# Tracing substitutions in a minibinder against a DUF4468 domain-containing protein

The target was a DUF4468 domain-containing protein.

Target sequence: MKKVIFTAFLSYFLIVTSQVQARTFYTTEHVRIIENLNGDKSNLFKNSKKWVANNFNSAQDVIQYESPEEGQLIIRGIASPLCDSTVSKMQCNGYSQAKISFNLTIDLKDKRARLKFSNYGYARFGNTPIDDPITYKLMLNRFDSLSNDFEKTLSTSNNNDSW

Starting binder sequence: MVRVTSTKEDGQLTLILEAEDDEQITTYEIKFPASVPVDKVLEVVEESAKNHPEDQQGAIIELAKKALENKDKDYVEFIYEN

Predicted starting complex, target first:
């Protein structure tokens, strides 16, 4: 329900609806495109599943969808913002305790991958949109860190089936 | 309002797309190596633009094209306002 605020004076009445709202939340997608990986779609899928298992292994991390044929994994995961030099140690202690839930879609093709982080928000309150620009920025750092780790892991993975 | 920013650092491009309506700012970021073909990046942009009202989708795509035409620069910014 929209709220209407009236201001009237000087026998001249205007109905003034204040539609000015502070920008209160950030809804985003963060996409990382990775090229020149080692392996075909099948090998990358196998190694991506291993990466997911190593990085999303809490009870709150859930594989939503997997299809080796499509080369796709979808995970609902939880992670915390990653601090950088723009915040003090005291501030970082507060931000690091936030739990942000998100979807991660991993799309794989021969020698390449796409990571999409989407639908993220504060996990504590059922995926409430992020309304703090610092938390939002530090969460992008976390997504970038995860994407870098994915790229490193899949670039150095051994696809040799010999044990 | 639609704003598209492209920055380049260490061979990586970051495309930031920002769309504002009356109530919120929706932000969308793509980070990719400079070697990725422009049409591949635009495919991703077009897919994400569908999350926006139809009257903003064209602006998002057009400004992304302009930013990618200037991807050799360290920073560019394009804004569409009504």
């Amino acid at each position: 329900m929209k709220k209407v605020i009236f201001t009237a004076f000087l026998s001249y009445f205007l109905i003034v609806t204040s539609q000015v709202q502070a920008r209160t939340f950030y809804t985003t997608e963060h996409v990382r495109i990775i090229e020149n990986l080692n392996g075909d779609k099948s090998n990358l899928f196998k190694n991506s599943k291993k990466w997911v298992a190593n990085n999303f292994n809490s009870a709150q991390d859930v594989i939503q969808y997997e299809s080796p044929e499509e080369g796709q994994l979808i995970i609902r995961g939880i992670a915390s913002p990653l601090c950088d030099s723009t915040v003090s140690k005291m501030q970082c202690n507060g931000y690091s305790q936030a739990k942000i839930s998100f979807n991660l879609t991993i799309d794989l093709k021969d020698k390449r991958a796409r990571l999409k982080f989407s639908n993220y928000g504060y996990a504590r309150f059922g995926n409430t949109p992020i309304d703090d620009p610092i938390t939002y920025k530090l969460m992008l750092n976390r997504f970038d860190s995860l994407s870098n780790d994915f790229e490193k892991t899949l670039s150095t993975s051994n696809n040799n089936d010999s044990w | 309002m639609v704003r598209v920013t492209s920055t380049k650092e260490d061979g990586q491009l970051t495309l930031i797309l920002e769309a504002e309506d009356d109530e919120q700012i929706t932000t969308y970021e793509i980070k990719f190596p400079a070697s990725v073909p422009v049409d591949k990046v635009l495919e991703v942009v077009e897919e994400s633009a569908k999350n926006h009202p139809e009257d903003q989708q064209g602006a998002i795509i057009e400004l992304a094209k302009k930013a990618l035409e200037n991807k050799d620069k360290d920073y560019v910014e394009f804004i569409y306002e009504n």

Every structure and every effect on binding described here was a computational prediction, not a measurement.

## Trial 1: p.Lys31Leu + p.Asn51Gln

The substitution set p.Lys31Leu + p.Asn51Gln was predicted to underperform the starting design and was dropped. Lys31, on the binder's third strand, had formed backbone hydrogen bonds with target Val31 and Ile33, rested against Arg32 and made a salt bridge with Asp144. Asn51, on the binder's first helix, had hydrogen-bonded to target Glu29. Disturbing these polar contacts may have hurt, but the variant could not be placed reliably on the target.

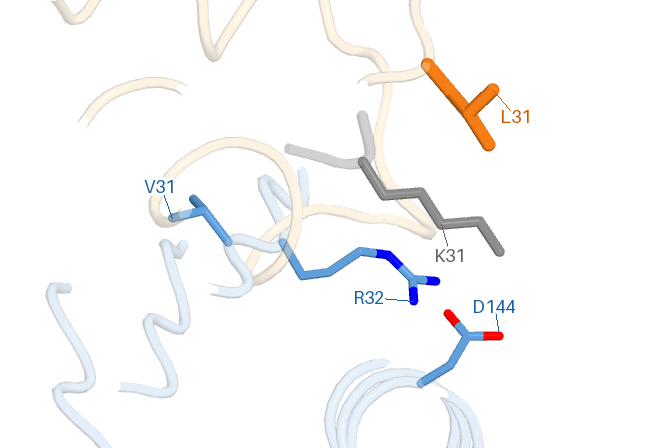
Close-up of p.Lys31Leu overlaid on the earlier pose, with the old side chain gray, the new one orange and target Val31, Arg32 and Asp144 blue. These views use one predicted model apiece and draw its polar contacts as dashes; only those that persist from model to model count as bonds in the text.

## Trial 2: p.Lys31Asp + p.Lys40Leu

Assessed with p.Lys31Asp + p.Lys40Leu, the binder outperformed the starting design in the prediction, and both substitutions were kept. Binder Asp31 preserved the backbone pairing and hydrogen-bonded to target His30, but replaced the salt bridge to Asp144 with a like-charge approach. On the first helix, Lys40 had sat near the similarly positive target Arg112, whereas Leu40 packed against it. Relief of that repulsion may have outweighed the costs, which included the lost bond from binder Asn51 to target Glu29.

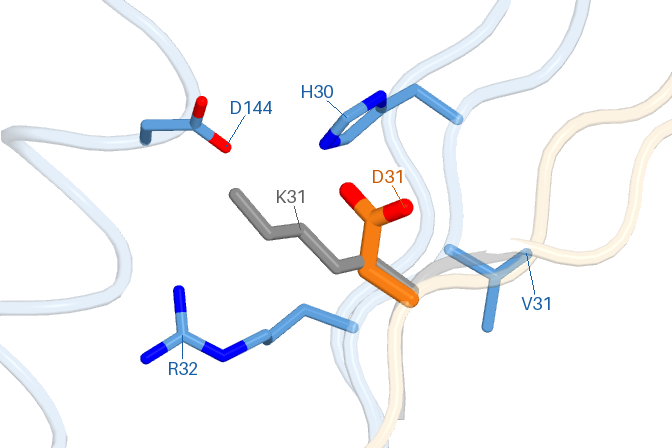
Close-up of p.Lys31Asp with target His30, Val31, Arg32 and Asp144.

## Trial 3: p.Val44His + p.Ser48Asp

As a result of p.Val44His + p.Ser48Asp, predicted affinity fell sharply, and the pair was discarded. In the binder's first helix, Val44 had leaned on target Val31, while Ser48 grazed target Glu29. No dependable pose emerged. A polar ring at a hydrophobic contact and an acid beside another acid were both plausible liabilities.

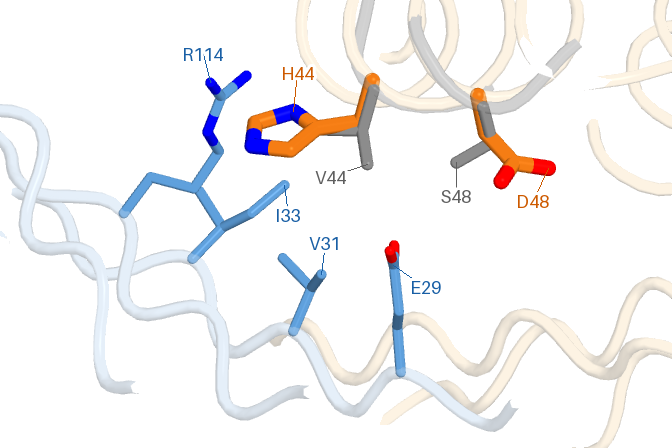
Close-up of p.Val44His + p.Ser48Asp overlaid on the earlier pose, with target Glu29, Val31, Ile33 and Arg114.

## Trial 4: p.Glu29Asp + p.Val41Met

The set p.Glu29Asp + p.Val41Met stood far below the best design so far in predicted binding and was left behind. On the third strand, binder Glu29 had paired its backbone with target Glu29 and Val31 and lain against His30. Binder Val41, in the helix, had only brushed target Ile33. Aspartate is shorter than glutamate and less suited to strands, and methionine needs more room than valine, but the variant's uncertain placement left either explanation open.

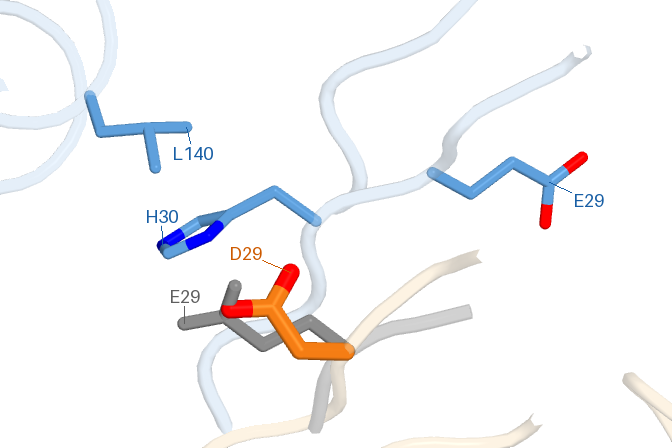
Close-up of p.Glu29Asp overlaid on the earlier pose, with target Glu29, His30 and Leu140.

## Trial 5: p.Glu23Lys + p.Tyr28Thr

With p.Glu23Lys + p.Tyr28Thr, the binder was predicted to perform far worse than the best design so far, so neither was retained. Binder Glu23, in a loop, had scarcely reached target Thr24, while Tyr28, on the third strand, had packed against target Glu29. The variant had no clear binding position. Losing the broad aromatic surface may have mattered, although the charge reversal could also have contributed.

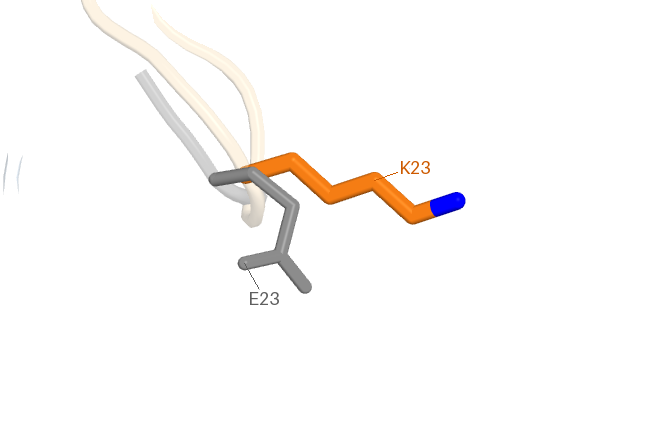
Close-up of p.Glu23Lys overlaid on the earlier pose, with no target residue near enough to draw.

## Trial 6: p.Asp31Gln + p.Glu47Lys

Following p.Asp31Gln + p.Glu47Lys, computed affinity dropped steeply, and the pair was set aside. Binder Asp31 had hydrogen-bonded to target His30 while lying near the like-charged Asp144, and helix residue Glu47 had formed a salt bridge with target Arg114. The new contacts could not be established. Glutamine should have eased one repulsion, but lysine probably created another where there had been attraction.

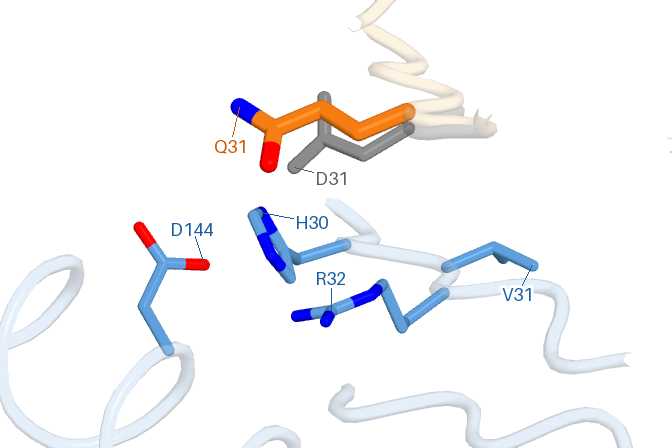
Close-up of p.Asp31Gln overlaid on the earlier pose, with target His30, Val31, Arg32 and Asp144.

## Trial 7: p.Glu20Lys + p.Leu40Trp

The set p.Glu20Lys + p.Leu40Trp was predicted to outperform the best design so far and was carried forward. Binder position 20, on the second strand, had no consistent target contact before or after. Trp40 packed against target Arg112, as Leu40 had. An indole ring offers arginine a wider surface and possible cation–π attraction, though an indirect effect of the charge reversal at position 20 could not be excluded.

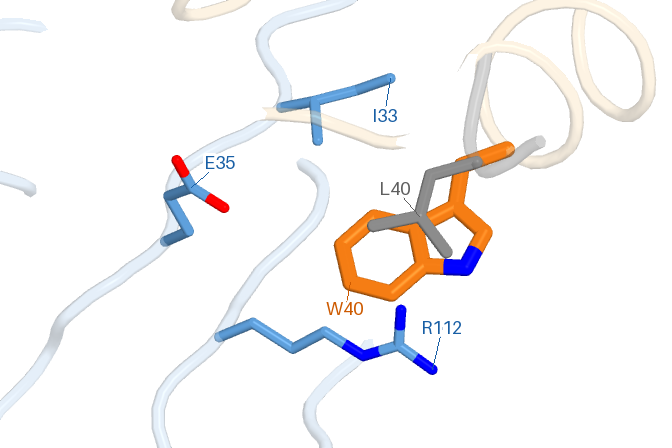
Close-up of p.Leu40Trp with target Ile33, Glu35 and Arg112.

## Trial 8: p.Gln24Tyr + p.Asp31Ile

Assessed with p.Gln24Tyr + p.Asp31Ile, the binder far outperformed the best design so far in modelled binding, and both were adopted. In a binder loop, Gln24 had hydrogen-bonded to target Thr27, whereas Tyr24 settled against target Phe25. Binder Ile31 kept the backbone pairing and the contact with target Arg32, shedding both the hydrogen bond to His30 and the charge conflict with Asp144. Elsewhere, binder Ile25 gained contact with target Tyr26, and binder Ile30 lost contact with target Ile33. Aromatic packing and an uncharged, strand-favoring residue may both have helped.

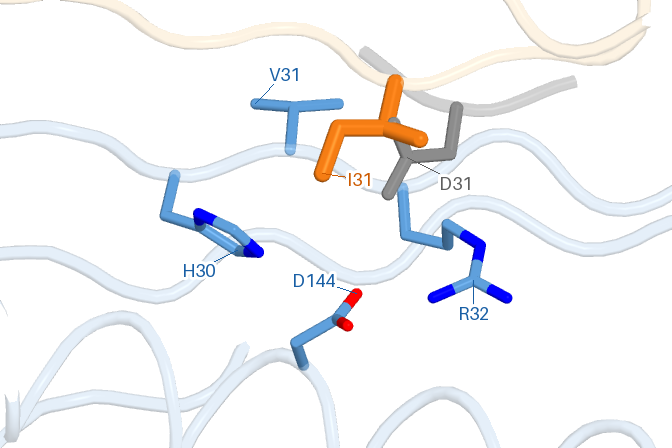
Close-up of p.Asp31Ile with target His30, Val31, Arg32 and Asp144.

## Trial 9: p.Thr27His + p.Phe32Ile

As a result of p.Thr27His + p.Phe32Ile, expected affinity decreased greatly, and neither was kept. On the binder's third strand, Thr27 had made backbone hydrogen bonds with target Thr27 and Glu29, and Phe32 had rested on target Ile33. Reshaping side chains toward both ends of the strand may have unsettled its pairing, but the predicted pose was too uncertain to tell.

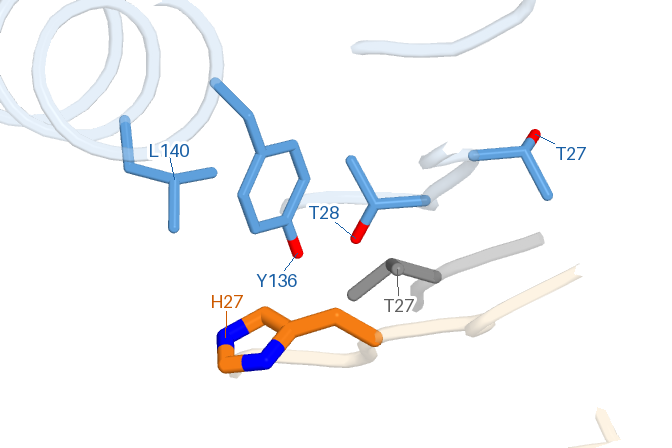
Close-up of p.Thr27His with target Thr27, Thr28, Tyr136 and Leu140.

## Trial 10: p.Pro33Lys

The single substitution p.Pro33Lys ranked above the best design so far in predicted binding and was retained. At the end of the binder's third strand, Pro33 had only skimmed target Ile33 and Glu35. Lys33 reached target Glu151 to form a salt bridge, a likely source of the gain.

Contacts also shifted along the interface. Binder Ile30 and Val41 now packed against target Ile33, and binder Ile31 against target His30. Binder Glu23 and Ile25 lost their backbone bonds to target Phe25, and Ile25 parted from target Tyr26.

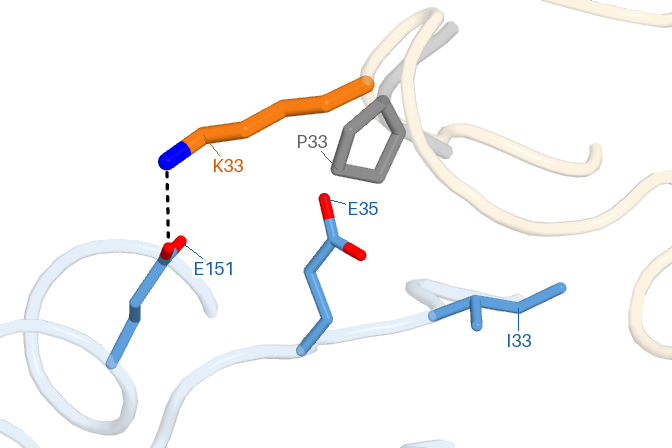
Close-up of p.Pro33Lys with target Ile33, Glu35 and Glu151.

## Trial 11: p.Val44Leu

With p.Val44Leu, the binder was predicted to fall far short of the best design so far, so valine stayed. Binder Val44 had fitted against target Val31 and Ile33, but Leu44 met Arg114 instead. Binder Glu23 and Ile25 recovered their contacts around target Phe25 and Tyr26, while the binder lost its Lys33 salt bridge, the Ile31 contact with target His30 and the Trp40 contact with target Glu35. The longer side chain apparently did not fit the hydrophobic patch and shifted the binder.

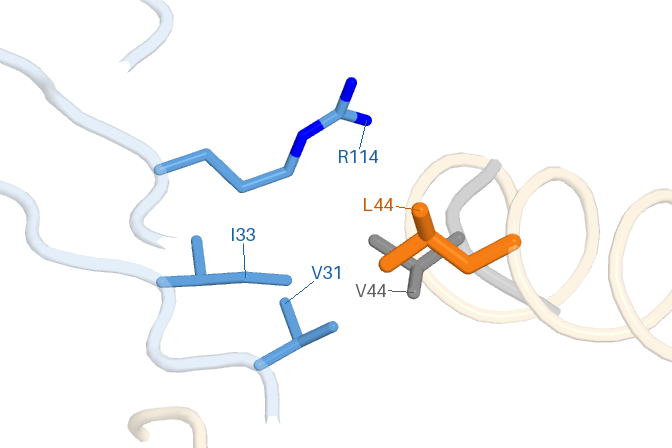
Close-up of p.Val44Leu with target Val31, Ile33 and Arg114.

## Trial 12: p.Val36Arg + p.Val41Ile

After p.Val36Arg + p.Val41Ile, modelled affinity was much lower, and the pair was dropped. Binder Val36, in a loop, had packed against target Glu35, and helix residue Val41 against target Ile33. Arginine might have been expected to pair with that glutamate, yet no convincing pose was found. Both substitutions added bulk, so crowding was a possible cause.

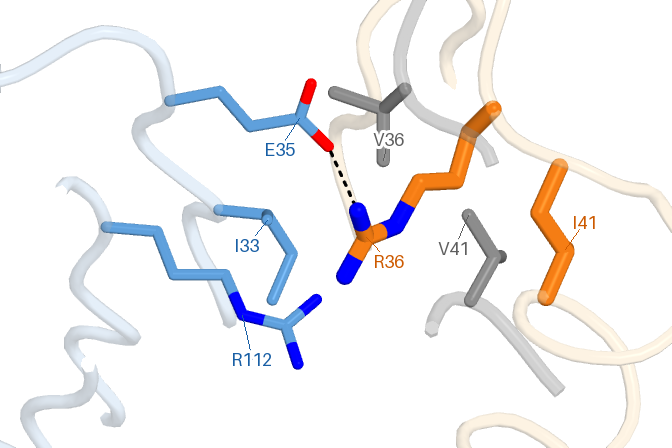
Close-up of p.Val36Arg + p.Val41Ile overlaid on the earlier pose, with target Ile33, Glu35 and Arg112.

## Trial 13: p.Thr27Ile + p.Glu47Lys

The set p.Thr27Ile + p.Glu47Lys was predicted to underperform the best design so far and was not adopted. Binder Ile27 kept the strand pairing and exchanged a hydrogen bond to target Thr28 for packing against Tyr26 and Thr28. Binder Lys47 put a positive charge beside target Arg114 in place of a salt bridge. Binder Ile25 also regained its backbone bond to target Phe25, while binder Val44 lost touch with target Ile33. The charge reversal was the likelier cause, since it also featured in trial 6, but it was never tested alone.

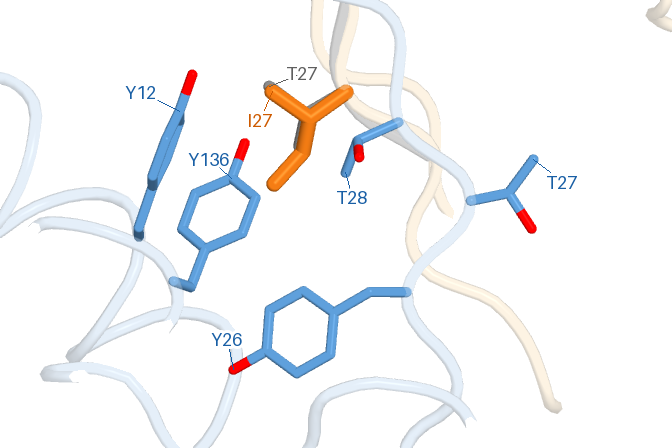
Close-up of p.Thr27Ile, with the old binder overlaid on the new pose, beside target Tyr12, Tyr26, Thr27, Thr28 and Tyr136.

## Trial 14: p.Ile30Leu + p.Ile31Arg

Assessed with p.Ile30Leu + p.Ile31Arg, the binder was predicted to perform about like the best design so far, which stayed in place. On the third strand, Leu30 only grazed target Val31 and Ile33, where Ile30 had packed. Binder Arg31 kept the backbone pairing and the contact with target His30, and gained a salt bridge with Asp144, but brought its charge close to Arg32. Binder Ile25 added a backbone bond to target Phe25, and binder Phe32 met target Ile33. The gains and losses may have cancelled.

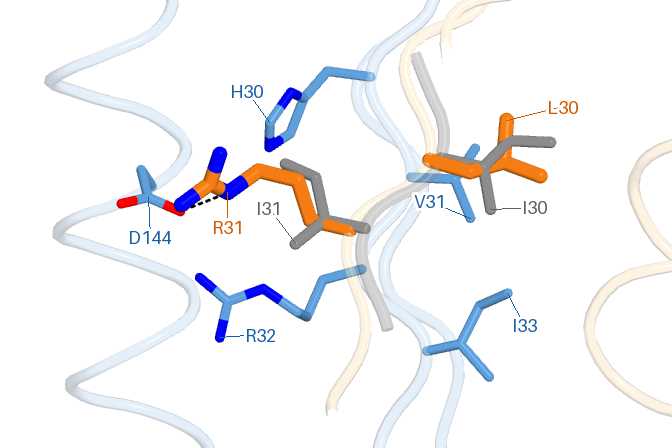
Close-up of p.Ile30Leu + p.Ile31Arg with target His30, Val31, Arg32, Ile33 and Asp144.

## Trial 15: p.Ile25Lys + p.Ile30Gln

As a result of p.Ile25Lys + p.Ile30Gln, predicted affinity declined sharply, and both were discarded. On the binder's third strand, Ile25 had lain against target Thr24, and Ile30 against target Val31 and Ile33. The variant could not be positioned with confidence. Replacing two branched hydrophobic residues with flexible polar ones probably weakened the packing and perhaps the strand itself.

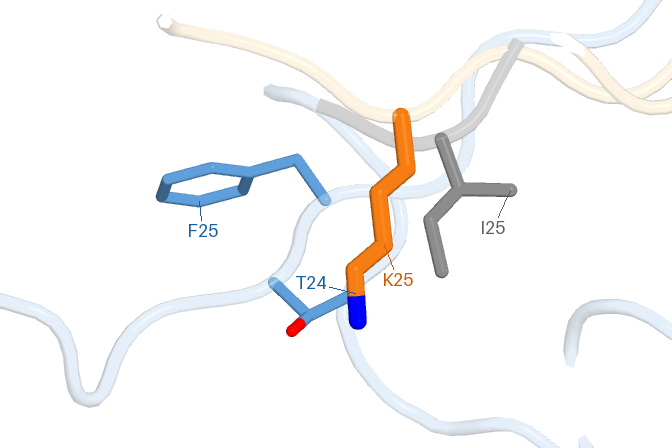
Close-up of p.Ile25Lys overlaid on the earlier pose, with target Thr24 and Phe25.

## Combined substitutions: p.Glu20Lys + p.Gln24Tyr + p.Lys31Ile + p.Pro33Lys + p.Lys40Trp

The best design overall came from trial 10. It was predicted to bind far better than the starting design, and its interface was modelled with confidence.

Final binder sequence: MVRVTSTKEDGQLTLILEAKDDEYITTYEIIFKASVPVDWVLEVVEESAKNHPEDQQGAIIELAKKALENKDKDYVEFIYEN

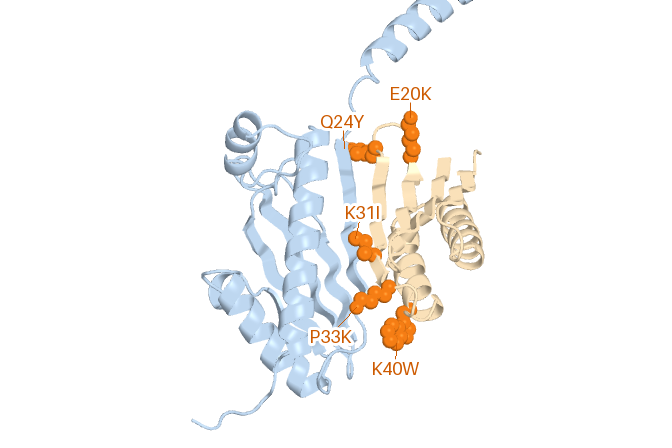
The whole final complex, with the target pale blue, the binder pale orange and the side chains that differ from the start as orange spheres.

## What the predictions favored

The predictions favored a binder strand that paired with target residues 27 to 33 through the backbone of binder positions 27, 29 and 31. Beside it, the binder's compact, branched Ile30, Val41 and Val44 covered target Val31 and Ile33. Size mattered at position 44, where even leucine was strongly disfavored.

Around this core, they favored complementary charges, with binder Lys33 facing target Glu151 and binder Glu47 facing target Arg114. They also favored designs with aromatics at binder positions 24 and 40, against target Phe25 and Arg112 respectively, and with isoleucine at the more tolerant position 31, although each arrived with another substitution.

The changes to avoid, judged mostly from paired substitutions, were a positive charge beside target Arg112 or Arg114, polar residues over the hydrophobic patch, extra bulk at binder positions 36, 41 and 44, and smaller side chains in place of binder Tyr28, Glu29 or Phe32.